Minibinder variants against a GINS subunit domain-containing protein

The target is a GINS subunit domain-containing protein from the TACK group.

Target sequence: MDKNKSNSEIELLKRLVKFQLVEVVTNVNLDPIKTATFSLDRKIRDSKIKVPLWLAEELLKDGKVRVSESLFSWLNQVLWKEKAKFDKKGASISKQDDKFYPNIFLIEAALKYDKTLGFDENTITNVKNLIRLIINKRVEAIVRMAESGDTRLFDKLTPEEKVLYKNIRNILENWMEFTGVEEL

Starting binder: MSESSRKLRERLQEQYDEVAADVEELREEVRRAGRPDPQAEMLIDIAERLLRQMQEDMIELERQ

Predicted complex (target, then binder):
Amino acid sequence: MDKNKSNSEIELLKRLVKFQLVEVVTNVNLDPIKTATFSLDRKIRDSKIKVPLWLAEELLKDGKVRVSESLFSWLNQVLWKEKAKFDKKGASISKQDDKFYPNIFLIEAALKYDKTLGFDENTITNVKNLIRLIINKRVEAIVRMAESGDTRLFDKLTPEEKVLYKNIRNILENWMEFTGVEEL
Amino acid sequence: MSESSRKLRERLQEQYDEVAADVEELREEVRRAGRPDPQAEMLIDIAERLLRQMQEDMIELERQ
């Protein structure tokens, strides 16, 4: 079994995000789904539904749902919010809602499986690069906070990003302990 | 149980097994560290609630 040696918490976060509800649109009529924790009545074609991300991925693979245009509008809004921060001295970030990572992962699944998008290869590449830019800028801020101890931006991190911050802090603190400088 | 419910139950079982394995790995890391780790304990608690919910979902799907 291949293990990611540095990040059992991150592996678990990846699983937990799959259970967040995301919005998709049906391509076909759907039979009812009734479980103990969520239910979906019979839905006609072209209905908006909210389902766990893992189920959205399965339905996308099977061609039974597609993503809404509002998902890409949301991504553009995220970019515009972050662009305003990119231009400021000090490399700031915006507060993001709890659906930030579930929606990013839904976009990634749609780029892979949603045949109704009609995106050419250039558009797919541009969307991937946009996601990379947003994520890389947020990682830069997280690393800077972990290095400096300046926590002005901590409340702007998503819960997933706070786990990353804590892991980076712990590694750096262990290293400083290794060097012995704290005892000088 | 219908074919759709059986397929969904199978997918839930796969997710259950993966979450359970990742929970056990995190528990082992916390145990090896030998000190409190509140963030890891919170993630484990959330994941264990989710595992119980998935068991209930699989039971309900078997009734269909």
């Amino acid at each position: 079994m291949d293990k990611n040696k540095s990040n059992s918490e991150i592996e678990l976060l990846k699983r937990l995000v799959k259970f967040q509800l995301v919005e998709v649109v049906t391509n076909v009529n759907l039979d009812p789904i009734k479980t103990a924790t969520f239910s979906l009545d019979r839905k006609i074609r072209d209905s908006k539904i909210k389902v766990p991300l893992w189920l959205a991925e399965e339905l996308l693979k099977d061609g039974k749902v597609r993503v809404s245009e509002s998902l890409f509008s949301w991504l553009n809004q995220v970019l515009w919010k972050e662009k305003a921060k990119f231009d400021k001295k000090g490399a700031s970030i915006s507060k993001q809602d709890d659906k930030f990572y579930p929606n990013i992962f839904l976009i990634e699944a749609a780029l892979k499986y949603d045949k109704t998008l009609g995106f050419d290869e250039n558009t797919i590449t541009n969307v991937k690069n946009l996601i990379r830019l947003i994520i890389n800028k947020r990682v830069e801020a997280i690393v800077r906070m972990a290095e400096s101890g300046d926590t002005r931006l901590f409340d702007k991190l998503t819960p997933e990003e706070k786990v990353l911050y804590k892991n980076i802090r712990n590694i750096l603190e262990n290293w400083m302990e290794f060097t012995g400088v704290e005892e000088l | 149980m219908s074919e759709s419910s059986r397929k969904l139950r199978e997918r839930l079982q796969e997710q259950y097994d993966e979450v359970a394995a990742d929970v056990e790995e995190l528990r082992e890391e916390v145990r090896r560290a030998g000190r409190p780790d509140p963030q890891a304990e919170m993630l484990i608690d959330i994941a264990e609630r989710l595992l119980r919910q998935m068991q209930e979902d699989m039971i309900e799907l078997e009734r269909q």

All structures and binding effects described here are computed predictions, not measurements.

1. L12R+Q39Y+L43E+Q53H is made on the starting binder, the first reference. Binder Leu12 rests on target Trp54, Leu43 on target Glu9 and Gln53 on target Thr37, while Gln39 hydrogen-bonds to target Glu9 and contacts Val163 and Lys166. The variant ranks far lower and is dropped. It cannot be placed reliably on the target. Replacing two interface leucines with charged residues is a plausible cause, though no mutation is isolated.

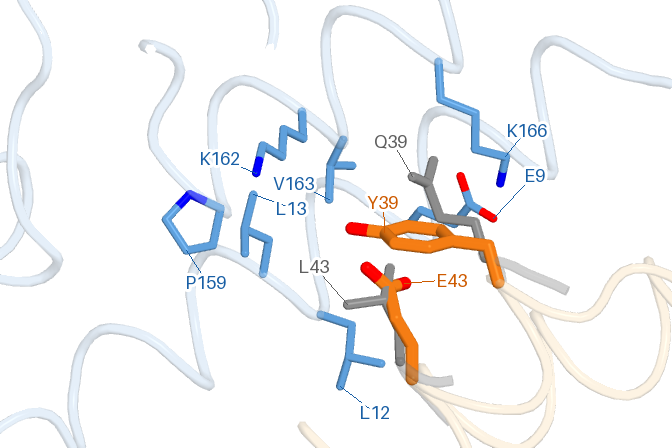
Q39Y+L43E near target Glu9, Val163 and Lys166, with old side chains in gray, new ones in orange and target residues in blue. The close-ups each come from a single predicted structure, whose polar contacts are dashed; some don't hold up in repeat predictions, and the text doesn't count them.

2. I44V+E56D shortens two side chains on binder helix 2, where Ile44 grazes target Leu12 and Glu56 grazes target Ala36. Predicted binding is essentially unchanged, and the reference stays. Both replacements keep the same chemistry and marginal contacts, which probably explains the tolerance.

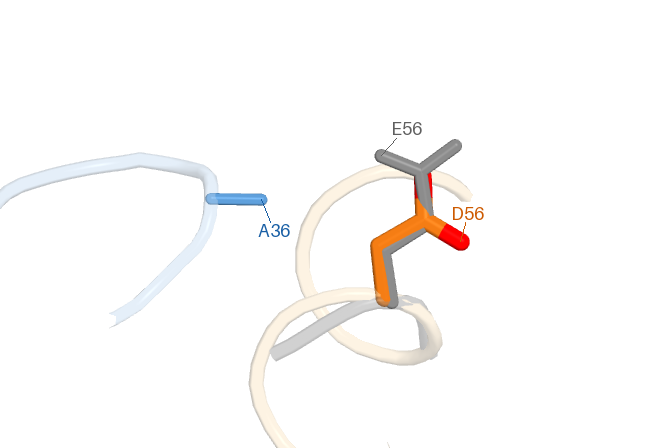
E56D beside target Ala36.

3. D37N alters the binder's loop, where Asp37 lies near another negative charge, target Glu9. The mutation is predicted to boost binding and gives a new reference. Asn37 hydrogen-bonds to Glu9, so a neutral amide of similar size apparently turns repulsion into attraction. Elsewhere, binder Val19 gains contact with target Phe19, Ala40 meets target Glu9, and Gln39 hydrogen-bonds to the backbone of target Val163.

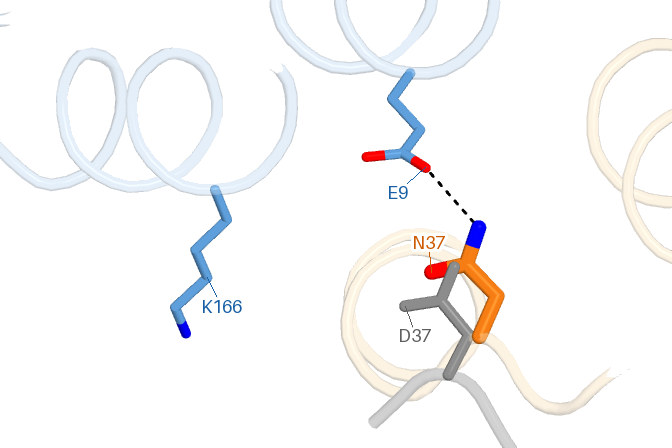
D37N with target Glu9 and Lys166.

4. A47V+Q64K changes binder Ala47, which sits against target Leu12, and the terminal Gln64, which hydrogen-bonds to the backbone of target Lys34. Predicted binding is sharply reduced, and neither mutation is kept. Val47 reaches target Leu12 and Leu16, but Lys64 has no stable partner, and the hydrogen bonds gained in variant 3 disappear. The branched valine may wedge the helix out of position, although the lost terminal bond could also matter.

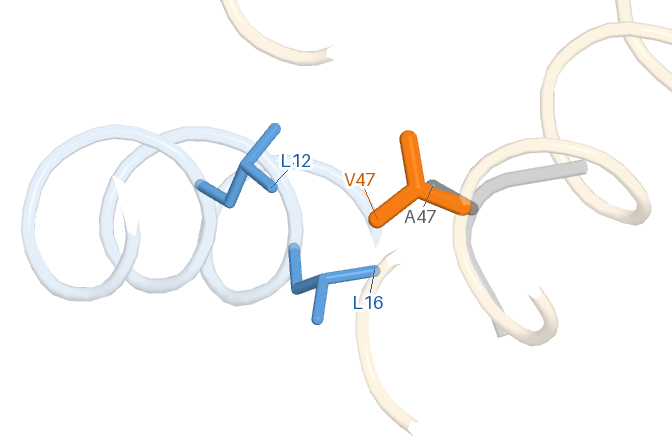
A47V with target Leu12 and Leu16.

5. E56A removes the carboxylate of binder Glu56, which only brushes target Ala36. The variant ranks level with the reference and is not adopted. Ala56 is equally peripheral, suggesting that the charge here contributes little.

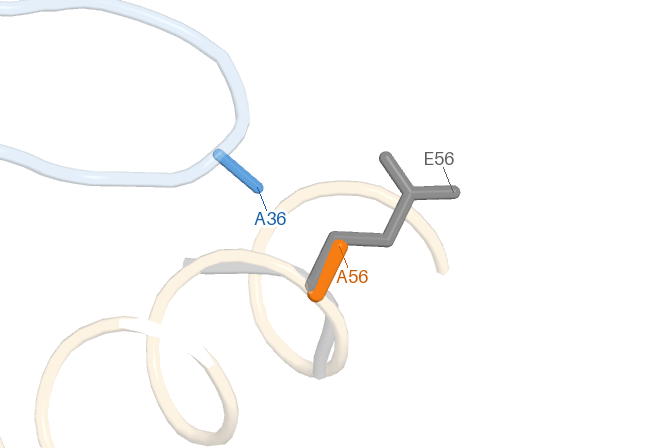
E56A next to target Ala36.

6. E29Y+L61A affects both binder helices. Glu29 contacts target Lys5 and hydrogen-bonds to target Ser8, while Leu61 lies against target Thr35. The pair is predicted to destabilize the complex greatly and is discarded. Tyr29 touches Ser8 without the hydrogen bond, Ala61 makes no lasting contact, and binder Gln64 loses its bond to target Lys34. Loosening both ends of the interface probably explains the drop, with each mutation's share unknown.

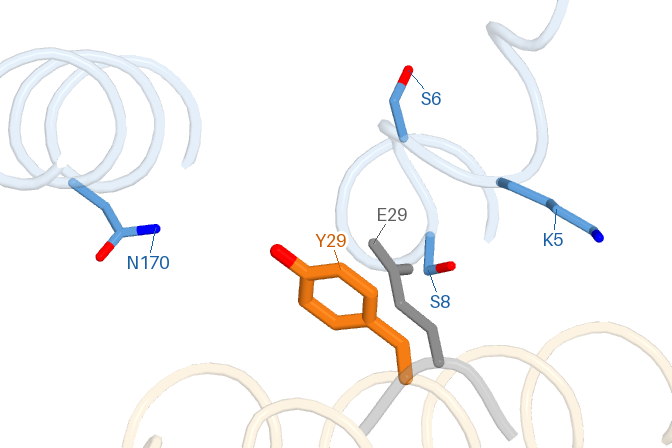
E29Y near target Lys5 and Ser8.

7. Q39R replaces binder Gln39, early in helix 2, which hydrogen-bonds to the target's Glu9 and Val163 backbone and leans on its Val163 and Lys166. This variant ranks lower, so the reference stands. Arg39 forms a salt bridge with Glu9 but gives up Val163. A long, positive side chain may fit poorly beside the positive Lys166, offsetting the new ion pair.

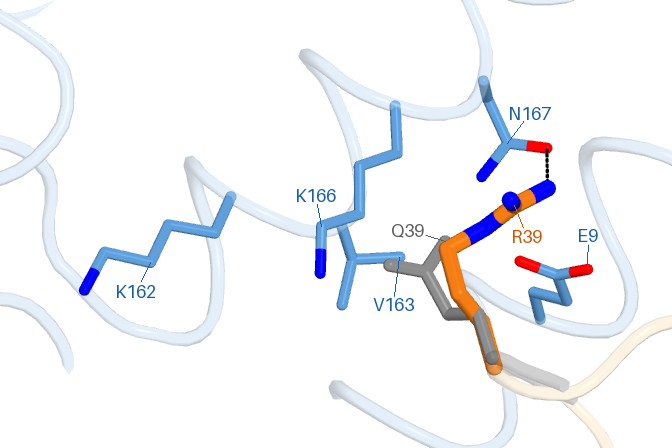
Q39R among target Glu9, Val163 and Lys166.

8. L12A+Q15R+L26V+A40D changes four binder contact residues. Leu12 touches target Trp54, Gln15 target Phe19 and Trp54, Leu26 target Ser8 and Glu9, and Ala40 target Glu9. The combination is predicted to diminish binding severely and is rejected. No dependable bound arrangement emerges. Shrinking two leucines and placing an acid beside Glu9 are both plausible liabilities.

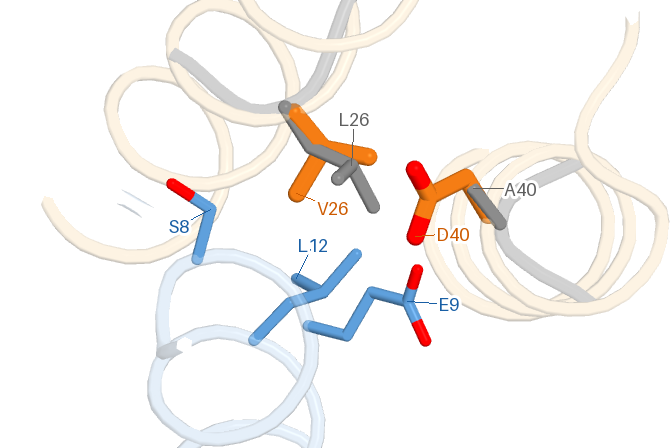
L26V+A40D, with the variant overlaid on the reference pose, near target Ser8, Glu9 and Leu12.

9. E29Q neutralizes binder Glu29, the helix 1 residue that contacts target Lys5 and hydrogen-bonds to target Ser8. Predicted binding is about the same, and the mutation is not carried forward. Gln29 loses Lys5 but keeps the bond to Ser8, suggesting that this position can do without a negative charge.

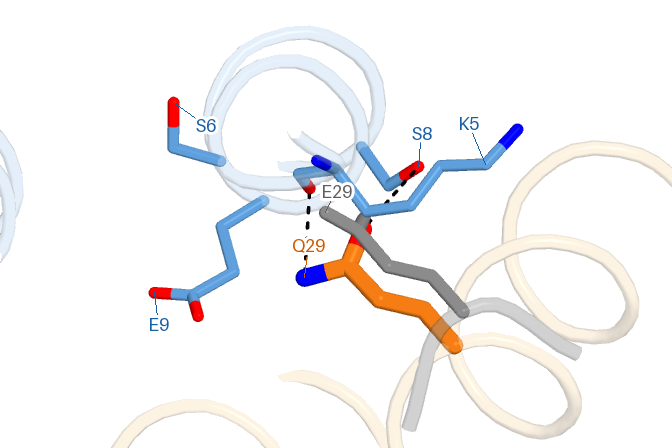
E29Q with target Lys5 and Ser8.

10. L26F enlarges binder Leu26, which lies on helix 1 against target Ser8 and Glu9. Predicted binding is reduced, so leucine stays. Phe26 also reaches target Leu12, and binder Glu25 and Leu43 gain packing. However, binder Asn37 and Gln39 lose their hydrogen bonds to the target. The ring seems to add contact at the cost of displacing the neighboring polar network.

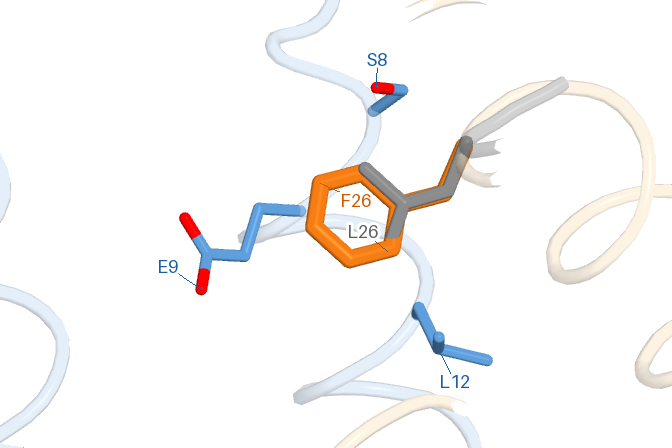
L26F against target Ser8, Glu9 and Leu12.

11. L8P+L12T+V23L+R35Q alters binder helix 1 and the loop. Leu8 nestles among target Ile33, Trp54 and Leu55, binder Leu12 meets target Trp54, Val23 meets target Leu12, and Arg35 skims target Asn174. The variant ranks far below the reference and is dropped. Pro8 leaves the hydrophobic patch, Thr12 shifts to target Ala36, Leu23 scarcely reaches its partner and Gln35 has none. Binder Gln39 also loses its hydrogen bonds. Proline may distort the helix, and losing both leucines probably uncovers Trp54.

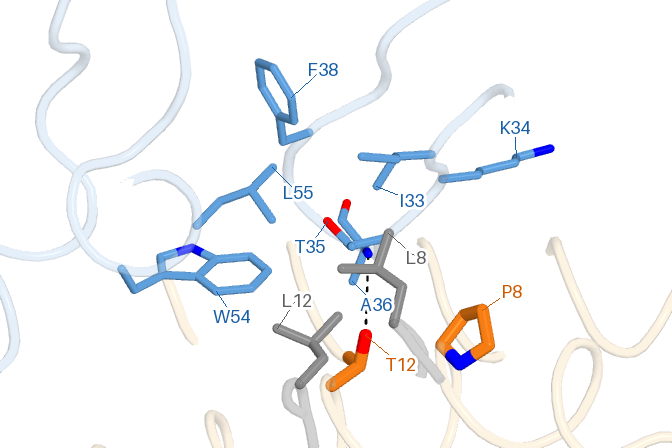
L8P+L12T near target Ile33, Ala36, Trp54 and Leu55.

12. D22S+V23A shrinks adjacent residues on binder helix 1. Both contact target Leu12, and Asp22 also forms a salt bridge with target Arg15. The pair is predicted to stabilize the complex and becomes the reference. Both new residues still touch Leu12, and Ser22 hydrogen-bonds to its backbone, while the salt bridge and the contact of binder Gln53 with target Thr37 are lost. Smaller side chains may let the helix settle closer, but neither mutation can be credited alone.

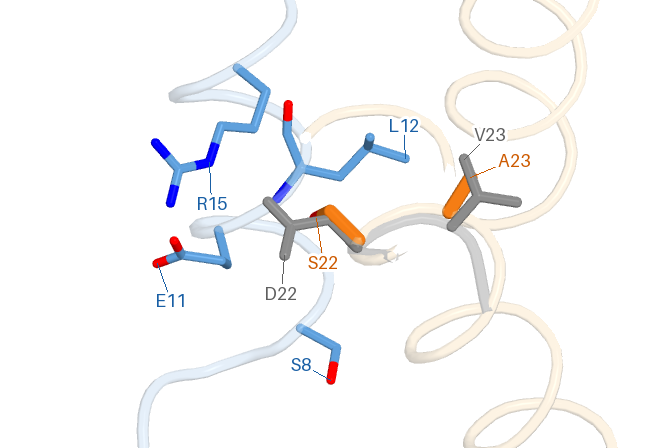
D22S+V23A with target Glu11, Leu12 and Arg15.

13. Q39T shortens binder Gln39, which still bonds to the target's Glu9 and Val163 backbone and touches its Lys166. With predicted binding essentially unchanged, the reference is retained. Thr39 keeps only the packing against Val163. The glutamine's hydrogen bonds therefore look dispensable, which suggests that arginine's penalty here comes from its bulk or charge.

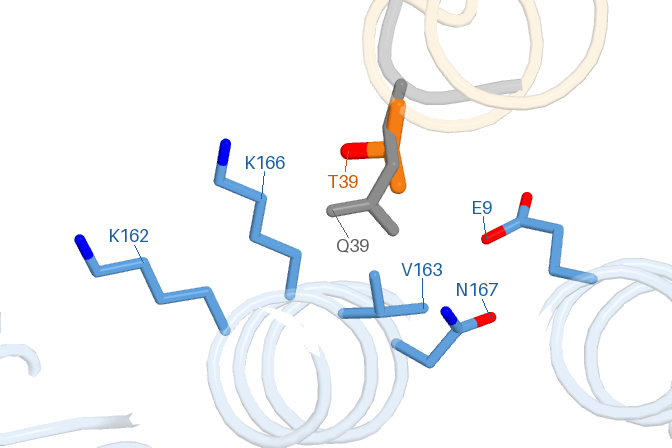
Q39T among target Glu9, Val163 and Lys166.

14. R35K+I44N+L50G+Q64L replaces binder Leu50, which rests on target Phe19, along with Arg35, Ile44 and Gln64, which only graze target Asn174, Leu12 and Lys34, respectively. Predicted binding is greatly reduced, and the set is discarded. Gly50 and Leu64 make no persistent contact and the other two stay marginal, though binder Gln53 regains target Thr37. L50G is the likeliest cause, since glycine removes hydrophobic packing and weakens helices, but it is not tested alone.

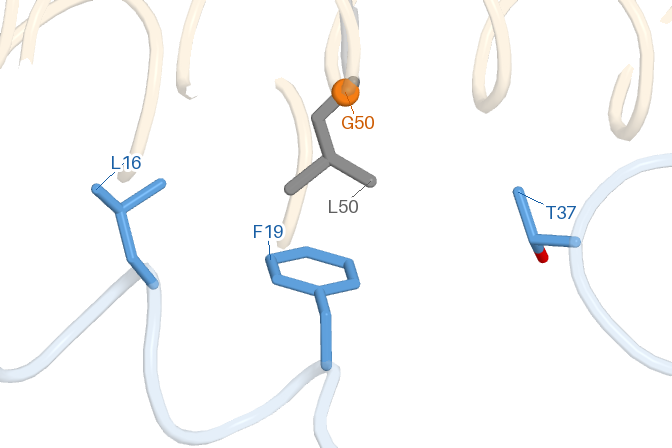
L50G near target Leu16, Phe19 and Thr37.

15. Q15L+E25V+E29D+Q39T spans both binder helices. Gln15 contacts target Phe19 and Trp54, Glu25 brushes target Ser8, Glu29 hydrogen-bonds to that serine, and Gln39 engages target Glu9, Val163 and Lys166. The variant ranks higher, and all four mutations enter the reference. Leu15 lies against Trp54, Val25 stays peripheral, Asp29 keeps the Ser8 bond and Thr39 touches Val163. Binder Val19 gains contact with target Arg15 as binder Glu18 loses its salt bridge there. Since Q39T alone is neutral, a nonpolar leucine beside the tryptophan is a reasonable, though unproven, source of the gain.

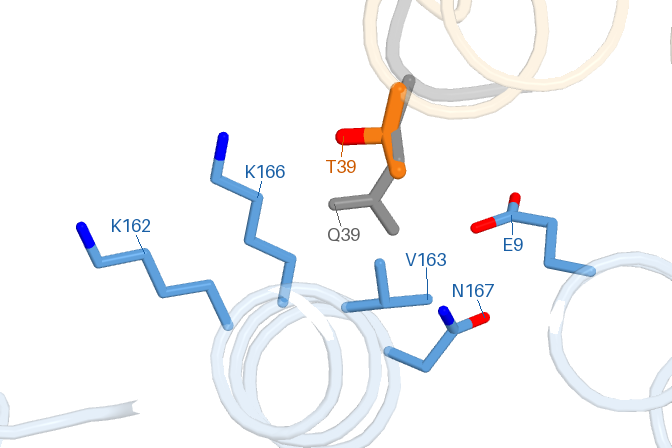
Q39T, one of the four mutations, near target Glu9, Val163 and Lys166.

16. K7R+S22D+A40G+E56A changes binder Lys7, salt-bridged to target Asp62, Ser22, bonded to the backbone of target Leu12, and Ala40 and Glu56, which contact target Glu9 and Ala36, respectively. The variant ranks about even with the reference and is not adopted. Arg7 keeps the salt bridge, while Gly40 and Ala56 make only faint contact. Binder Asp22 and Glu18 pair with target Arg15 again, but Asp22 also sits near the negative target Glu11. Gains and losses may cancel, and serine does not appear essential at position 22.

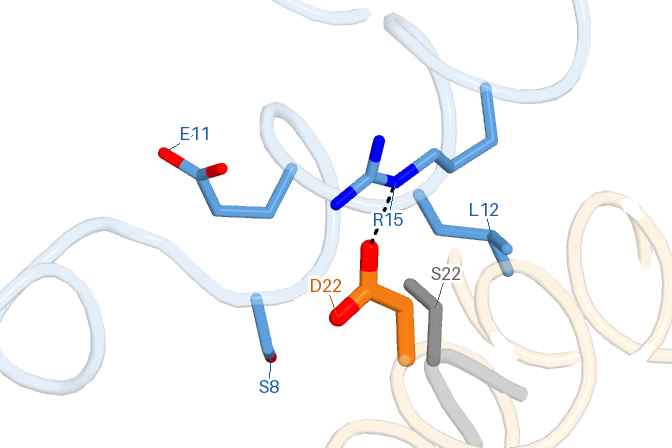
S22D with target Glu11, Leu12 and Arg15.

The best design is variant 15, which carries Q15L+D22S+V23A+E25V+E29D+D37N+Q39T. It ranks far higher than the starting binder, and its interface is predicted with confidence.

Final binder: MSESSRKLRERLQELYDEVAASAEVLREDVRRAGRPNPTAEMLIDIAERLLRQMQEDMIELERQ

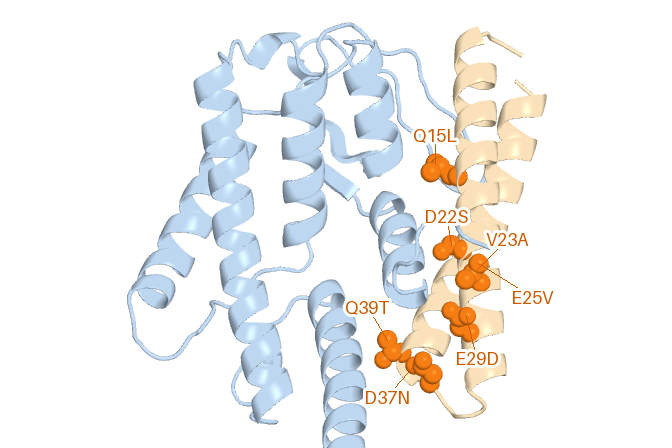
The final complex, with the target in pale blue, the binder in pale orange and side chains that differ from the start as orange spheres.

The predictions favor a continuous nonpolar face across the two binder helices. Leucines at binder positions 8, 12 and 15 cover target Trp54, binder Val19, Leu50 and Met54 surround target Phe19, and binder Leu43 and Ile46 meet target Leu16. Around target Leu12, small residues are favored, as with binder Ser22, Ala23 and Ala47.

Near target Ser8 and Glu9, the predictions favor a neutral amide at binder position 37, the only gain traced to a single mutation. They also favor leucine over phenylalanine at 26 and glutamine or threonine over arginine at 39, while glutamate, glutamine and aspartate at 29 all keep the bond to Ser8. At the other end, binder Lys7 and Arg11 form modelled salt bridges with target Asp62 and Glu58, binder Asp57 hydrogen-bonds to target Thr35 and Thr37, and binder Leu61 covers Thr35, although Arg11 and Asp57 are never varied. Binder positions 44 and 56 tolerate modest changes.

The changes to avoid, several inferred only from combined mutations, are acids beside target Glu9, extra bulk near target Leu12, and replacing interface leucines with charged, small or helix-breaking residues. An added salt bridge or extra packing does not by itself improve predicted binding.